# Side-chain changes in a minibinder against a mycobacterial KH domain protein

The binder covered a surface near the C-terminal end of a KH domain-containing protein from Mycobacterium. This surface comprised an exposed strand, short helices beside it, a small loop and the tail of the chain, and it mixed aromatic and aliphatic side chains with charged groups and accessible backbone. The binder was a 64-residue miniprotein that met it mainly through helices 1 and 2.

Target sequence: MTPTAALFSQAKMPQGDSAVRQLAHSAMISPNPIPAALSARVPELAQQLVDIVAIARIPGVRAKVAVRSCVAGINPVSVCIGWGGLRIADVEKGLGGERIHVVAYHVDPATYVINALGCPGTGTGAAAAAEERSRRIRVRVEAHDYPRTVGKAGQNVRLASKLTGQKIEILVEKSCTADCFA

Starting binder sequence: DESLFDRFNRELRELYKKLSPDLFWEFFKEVVSLVNRLSINEDLEGEIEKELNEVVKKYEELAQ

Structure prediction before any mutation:
């Protein structure tokens, strides 16, 4: 009785060369095609200068991909997006039009959630503030940003929650309600 | 086929047209509270939908 029997069961030693090819094909098929698609088009990922930290998907529809730089001087989001958005557009095209939001990872959970929601700048009147509280992140947004913070079918907030592992509570400021609901 | 998240936005748009600014703000806060609860626990969807029905009815009556 050898412990390698479990290893061979895992690898399966099927009969014939086509079965070996099938096992290799299965091992190469990722249930999530995004890492391979990004690495094929973003040299900094292929060279491990940038890491993918997390992915949250609604397959065929949209995903959020959290990235970080492993070296100083590289903006991990910018290199994934590419000049004029050409890199990420090519990735999206290769995925059948699935929309990809590239998110800057951050060690502070509140900052990470703000980044994952894609709220427009925290400093220009669309500012969001977030506080970690009991496994929740409270994000303040102006009323006019609320609909896109939630997103169609709640996709934005739901994907951000999955990406970050945080439960997200959105608080609204009264500052502007005009026309965002017209 | 409208999700409850999309229904929240629709109800905000509809009652914005019917309510005074102060009443709309109160309605908006109640809707945001429901959205937060749904985001935190999607298993509550049925309960939250019933609560939304009650909130909408309340504010439609106040729109008189």
């Amino acid at each position: 009785m050898t412990p390698t029997a479990a290893l061979f069961s895992q690898a399966k030693m099927p009969q014939g060369d086509s079965a070996v090819r099938q096992l290799a094909h299965s091992a190469m098929i990722s249930p999530n095609p995004i890492p391979a698609a990004l690495s094929a088009r973003v040299p900094e990922l292929a060279q491990q200068l940038v890491d993918i930290v997390a992915i949250a998907r609604i397959p065929g529809v949209r995903a959020k991909v959290a990235v970080r730089s492993c070296v100083a001087g590289i903006n991990p989001v910018s290199v994934c997006i590419g000049w004029g958005g050409l890199r990420i557009a090519d990735v999206e095209k290769g995925l059948g039009g699935e929309r990809i939001h590239v998110v800057a990872y951050h060690v502070d959970p509140a900052t990470y959630v703000i980044n994952a929601l894609g709220c427009p700048g925290t400093g220009t009147g669309a500012a969001a503030a977030a506080e970690e509280r009991s496994r929740r992140i409270r994000v303040r947004v102006e009323a006019h940003d609320y609909p896109r913070t939630v997103g169609k079918a709640g996709q934005n907030v739901r994907l951000a929650s999955k990406l970050t592992g945080q439960k997200i509570e959105i608080l609204v400021e009264k500052s502007c309600t005009a026309d965002c609901f017209a | 086929d409208e999700s409850l998240f999309d229904r929240f936005n629709r109800e905000l748009r509809e009652l914005y047209k019917k309510l005074s600014p102060d009443l709309f703000w109160e309605f908006f806060k109640e809707v945001v509270s429901l959205v937060n609860r749904l985001s935190i626990n999607e298993d509550l969807e049925g309960e939250i939908e019933k609560e939304l029905n009650e909130v909408v009815k309340k504010y439609e009556e106040l729109a008189q």

All structures and binding outcomes described here came from computation, and none was measured. Each mutant was built on the best design so far, called the template, and compared with it. Changes always refer to binder residues.

## The A153 loop and the exposed strand

The first mutant, D6N/S39N, was predicted to be very harmful. In the starting design, D6 of binder helix 1 lay against target A153 and formed a hydrogen bond with its backbone, while S39 of helix 2 only grazed target V157 and I168. The mutant could not be placed reliably on the target. Asparagine has nearly the shape of aspartate but lacks its charge, which may have weakened the backbone bond, and it is bulkier than serine. Either change could have been responsible, and neither was kept.

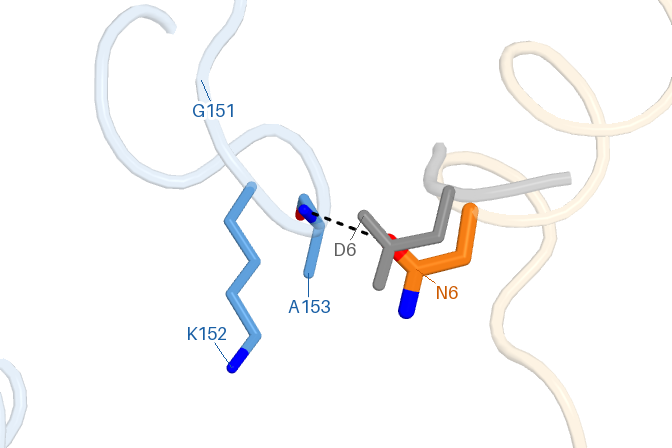
The D6N change beside target G151, K152 and A153, with the old side chain in gray, the new one in orange and target residues in blue. The close-ups each come from a single predicted structure, whose polar contacts are dashed; the text follows the consensus of the predictions, so the two can differ.

W25D was likewise predicted to be highly harmful. The tryptophan, on helix 2, had spread across target V172, E173, K174 and T177, where the strand ran into the tail. With aspartate there, no dependable binding arrangement emerged. A broad ring can cover both a valine and the hydrocarbon stems of charged residues. A short carboxylate probably left them exposed, and also brought a negative charge close to target E173.

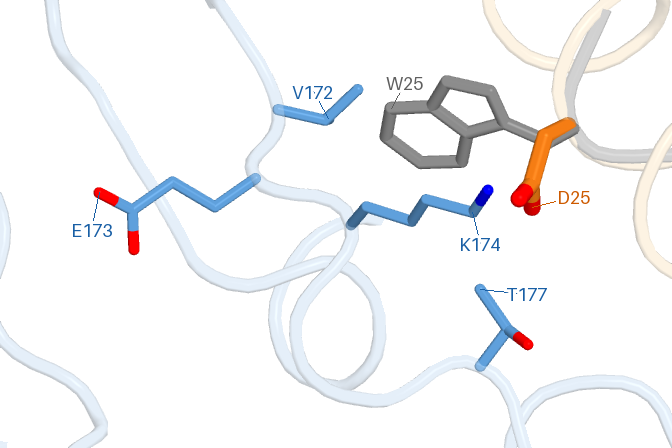
W25D laid onto the template's pose, with target V172, E173, K174 and T177.

Further along helix 2, I40V was predicted to be harmful. The isoleucine had rested against target R136 and K167, and its backbone had formed a hydrogen bond with K167. The mutant's position on the target was uncertain. Valine is only one carbon smaller, so the result suggested that this site needed enough reach to meet the long stems of the arginine and lysine.

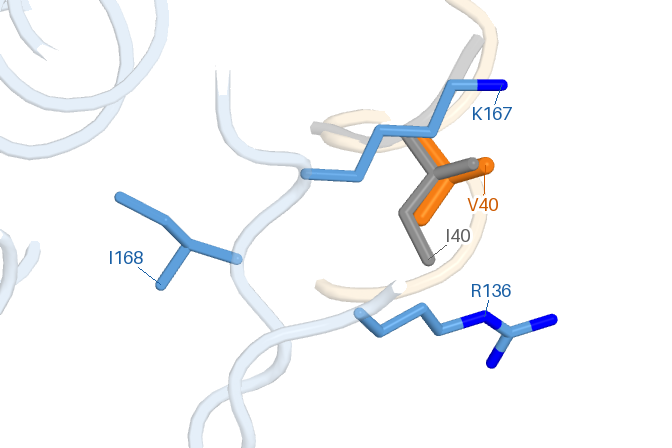
I40V near target R136, K167 and I168.

For F5T, the predicted effect was severely harmful. Binder F5, on helix 1, had lain over target A153, G154 and R158, and the threonine mutant gave no trustworthy complex. Alanine and glycine leave a shallow surface that a flat ring can approach closely, and arginine also pairs well with aromatic faces. Threonine was probably too small and polar to take over that role. The starting design remained the template.

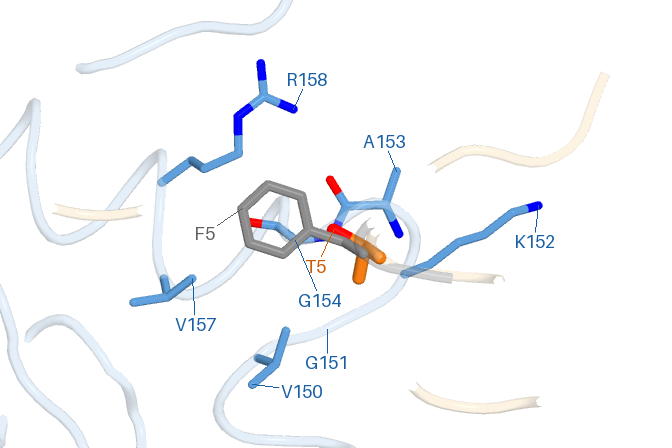
F5T laid onto the template's pose, with the target segment from V150 to R158.

## The F181 tail and the ends of helix 1

The double mutant Y16M/V35E was predicted to be strongly harmful. Y16 of helix 1 had leaned on F181 in the target's tail, and V35 of helix 2 had lightly brushed target Y146 and V150. No reliable placement was found for the mutant. The glutamate may have been costly because it put a charge beside nonpolar surface, but its effect could not be separated from that of the methionine.

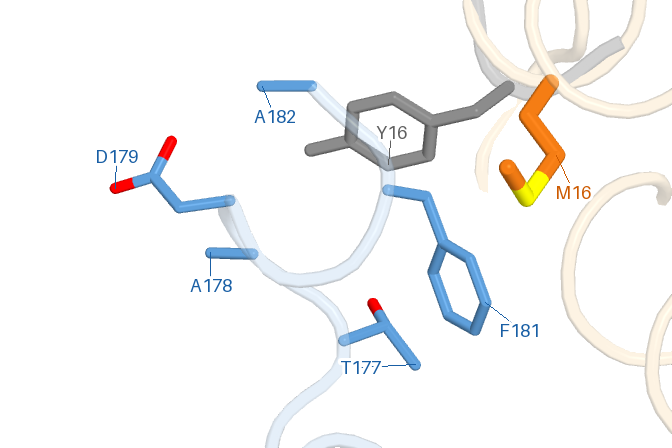
Y16M laid onto the template's pose, with target T177, A178, D179, F181 and A182.

R13V/F28G was also predicted to be very harmful. Binder R13, on helix 1, had made only glancing contact with target F181 and A182, whereas F28, on helix 2, had sat among target A143, Y146, V172 and F181. The mutant's binding arrangement was unresolved. Glycine removes the entire side chain and tends to destabilize helices, so an emptied hydrophobic site was a plausible explanation, although R13V could have contributed.

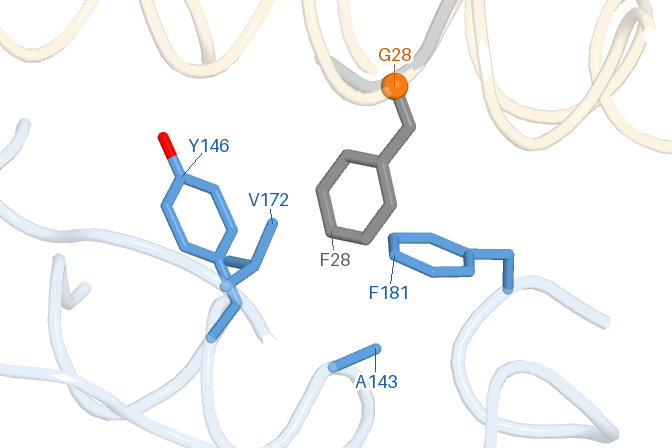
F28G laid onto the template's pose, among target A143, Y146, V172 and F181.

Y16K was predicted to be helpful. Like the tyrosine before it, the lysine rested against target F181, so the contacts alone did not explain the gain. Lysine can lay its hydrocarbon stem along a ring while keeping its charge in water, and that charge may have suited a tail carrying D179 and the terminal carboxylate. The result showed that position 16 did not need an aromatic residue, and also that the earlier Y16M/V35E result could not simply be blamed on losing the ring. Y16K became part of the template.

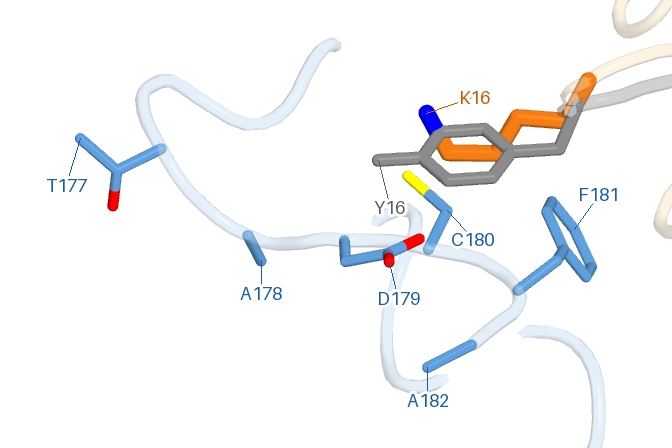
Y16K beside the target tail from T177 to A182, including F181.

In the loop before helix 1, S3I was predicted to be harmful. Serine and isoleucine both touched target A153, and the larger residue gained no new partner. The contacts gave no clear cause, though a branched hydrophobic side chain may have been less comfortable than serine at this chain end. Serine was retained.

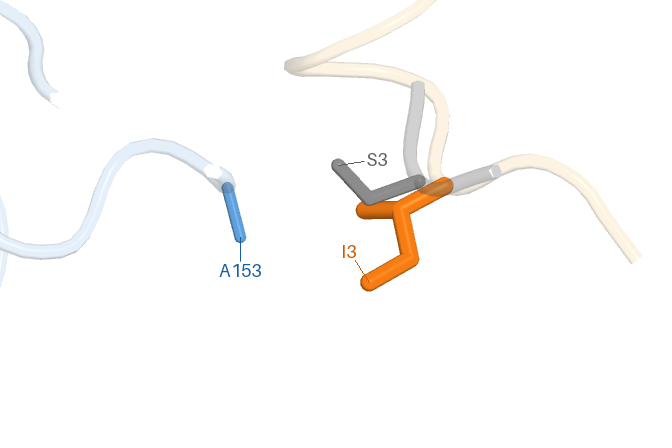
S3I next to target A153.

Adding a hydroxyl through F24Y was predicted to be harmful as well. The ring, on helix 2, still met target F181, but binder L12 and R13, which both contacted F181 in the current template, no longer did. The hydroxyl may have shifted the way the binder side chains gathered around the target ring. A conservative change could thus preserve its own contact while costing those of its neighbors, and F24 stayed.

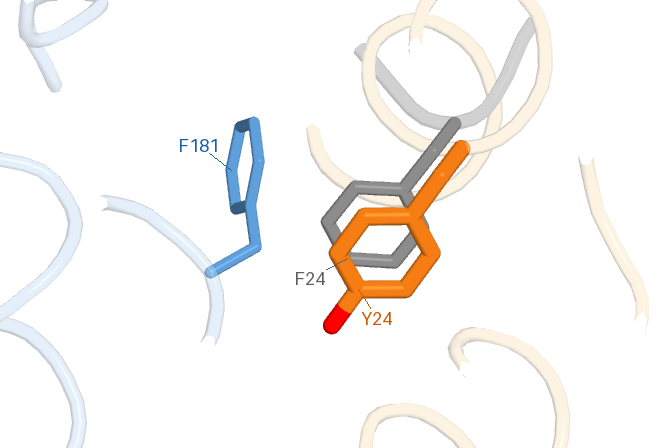
F24Y against target F181.

## The strand and its flanking contacts

I40W was predicted to be helpful. The template's isoleucine had touched target R136 and K167. Tryptophan kept both, extended to target E169 and formed a hydrogen bond with the backbone of I168. Its large ring could cover the stems of the charged residues, and the indole NH offered a hydrogen bond donor that an aliphatic side chain lacks. Together with I40V, this suggested that the site rewarded greater reach. W40 joined K16 in the template.

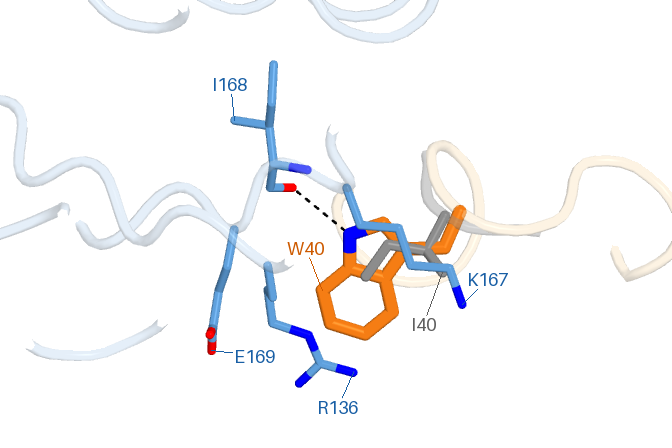
I40W with target R136, K167, I168 and E169.

The paired changes N9H/W25F were predicted to be helpful too. N9 of helix 1 had scarcely reached target Y146, whereas histidine settled against target P147 and F181. At position 25, phenylalanine preserved the contacts with target V172, E173 and K174 that tryptophan made in the template, and binder V32 gained a contact with target I170. The histidine ring plausibly filled a gap while the smaller aromatic at 25 still covered the strand. Neither change was tested alone, so the credit belonged to the pair, and both were carried forward.

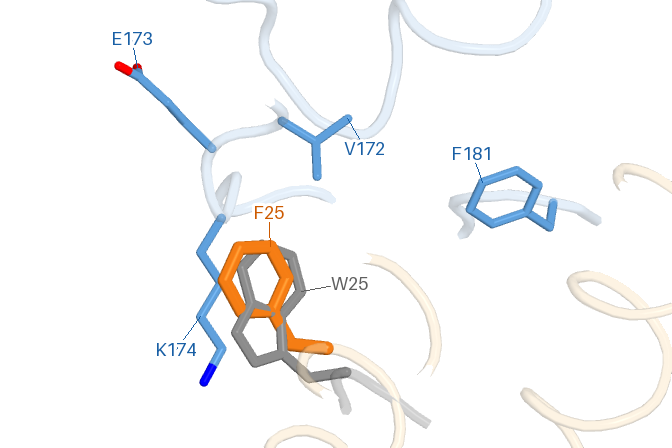
W25F with target V172, E173, K174 and F181.

For E42F, the prediction was a harmful effect. Binder E42, in the loop after helix 2, had lain against target R158 and formed a salt bridge with it. Phenylalanine found no lasting partner on the target, and binder V32 lost its contact with I170. Although aromatic rings can associate with arginine, this loop position appeared to be better served by an opposite charge. The glutamate was kept.

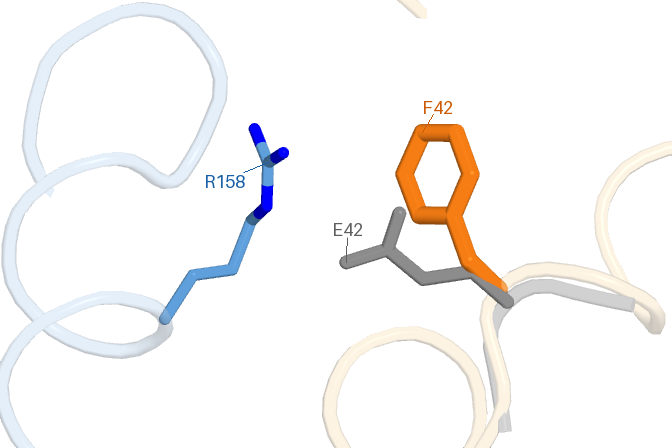
E42F near target R158.

F25V was predicted to be harmful. Valine gave up the ring's contacts with target V172, E173 and K174 and touched T177 instead, as did binder F28. The salt bridge from binder D22 to target K174 disappeared, and binder V32 lost contact with I170 and V172. Hydrophobicity alone was apparently insufficient. Taken with the aspartate and tryptophan variants, this suggested that a broad ring at position 25 helped keep helix 2 seated along the strand, and F25 remained.

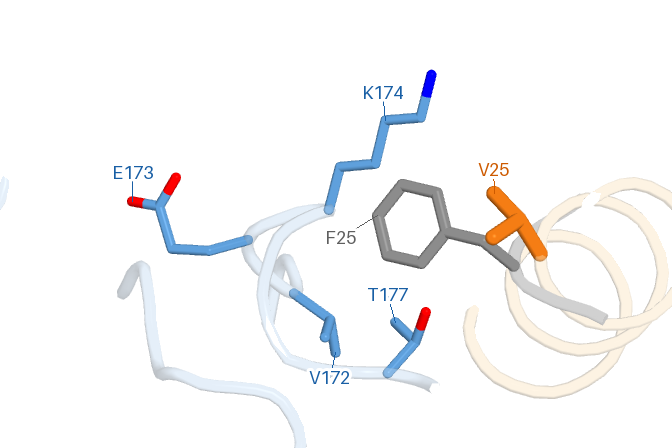
F25V with target V172, E173, K174 and T177.

## The patch around Y146 and V172

The combination F5Y/F28S was predicted to be severely harmful. Tyrosine maintained the contacts of F5 with target A153, G154 and R158, but serine held none of those that F28 had made with A143, Y146, V172 and F181. Elsewhere the interface rearranged. Binder H9 reached target Y146, and K16 exchanged its contact with C180 for D179, including a hydrogen bond to that residue's backbone, while R13 lost F181 and F25 lost V172. Removal of the F28 ring was the likelier cause, in keeping with R13V/F28G, although neither mutant isolated it. Both changes were discarded.

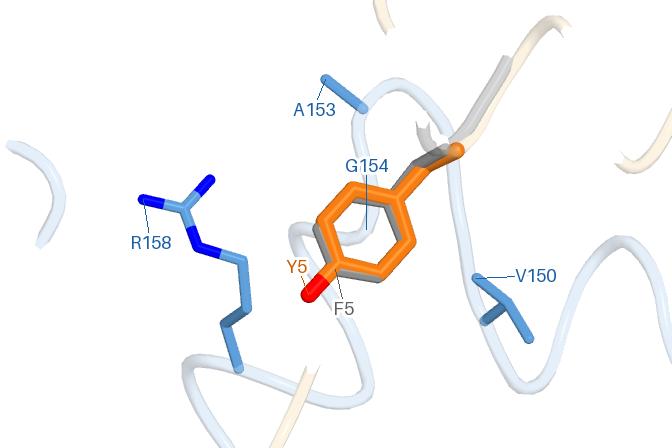
F5Y with target V150, A153, G154 and R158.

On helix 2, V32E was predicted to be harmful. Valine had fitted against target Y146, I170 and V172. Glutamate kept I170, reached L171 and formed a hydrogen bond with the backbone of V172, but it left Y146, and binder F25 lost contact with V172 and E173. The new bond probably did not repay the lost packing and the cost of placing a charge in a nonpolar patch. Valine was retained.

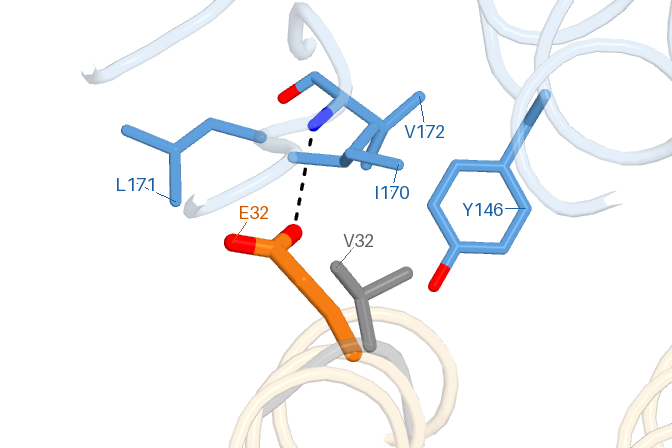
V32E among target Y146, I170, L171 and V172.

## What the target surface favored

The best design was the template carrying N9H/Y16K/W25F/I40W. It was predicted to be a large improvement on the starting design, and its interface was modelled with confidence.

Final binder sequence: DESLFDRFHRELRELKKKLSPDLFFEFFKEVVSLVNRLSWNEDLEGEIEKELNEVVKKYEELAQ

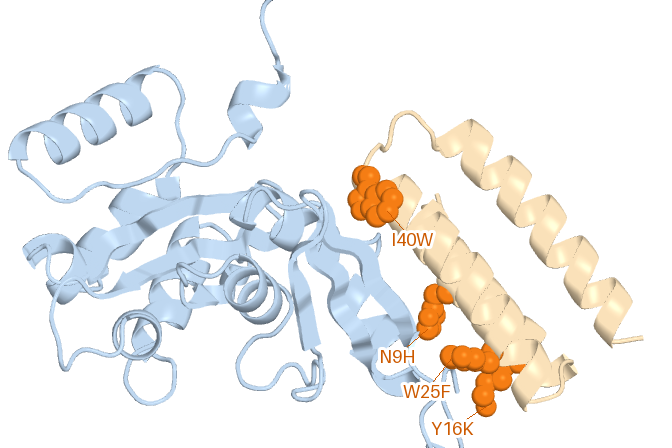
The whole final complex, with the target in pale blue, the binder in pale orange and the side chains that differ from the start as orange spheres.

The predictions favored a hydrophobic center in which binder F28 met target A143, Y146, V172 and F181, with the compact, nonpolar V32 beside it. Target F181 was further enclosed by binder H9, L12, R13, K16 and F24. Lysine was preferred to tyrosine at 16, and in the final model it also bonded to the backbone of target A178. Histidine at 9 was supported only in combination with F25.

Around this center, the predictions favored broad aromatic side chains: F5 over target A153, G154 and R158, F25 along V172 to K174, and W40 across R136 and K167 to E169. Polar anchors completed the modelled interface. Binder D6, N36 and W40 bonded to the target backbone at A153, I170 and I168, respectively, while binder D22 and E42 formed salt bridges with target K174 and R158.

The predictions argued against small side chains at 5, 25 and 40, and probably at 28, and against acidic ones at 25 and 32. They also disfavored a hydroxyl on the ring at 24, a bulky hydrophobic residue at 3, and trading the charge at 42 for an aromatic ring.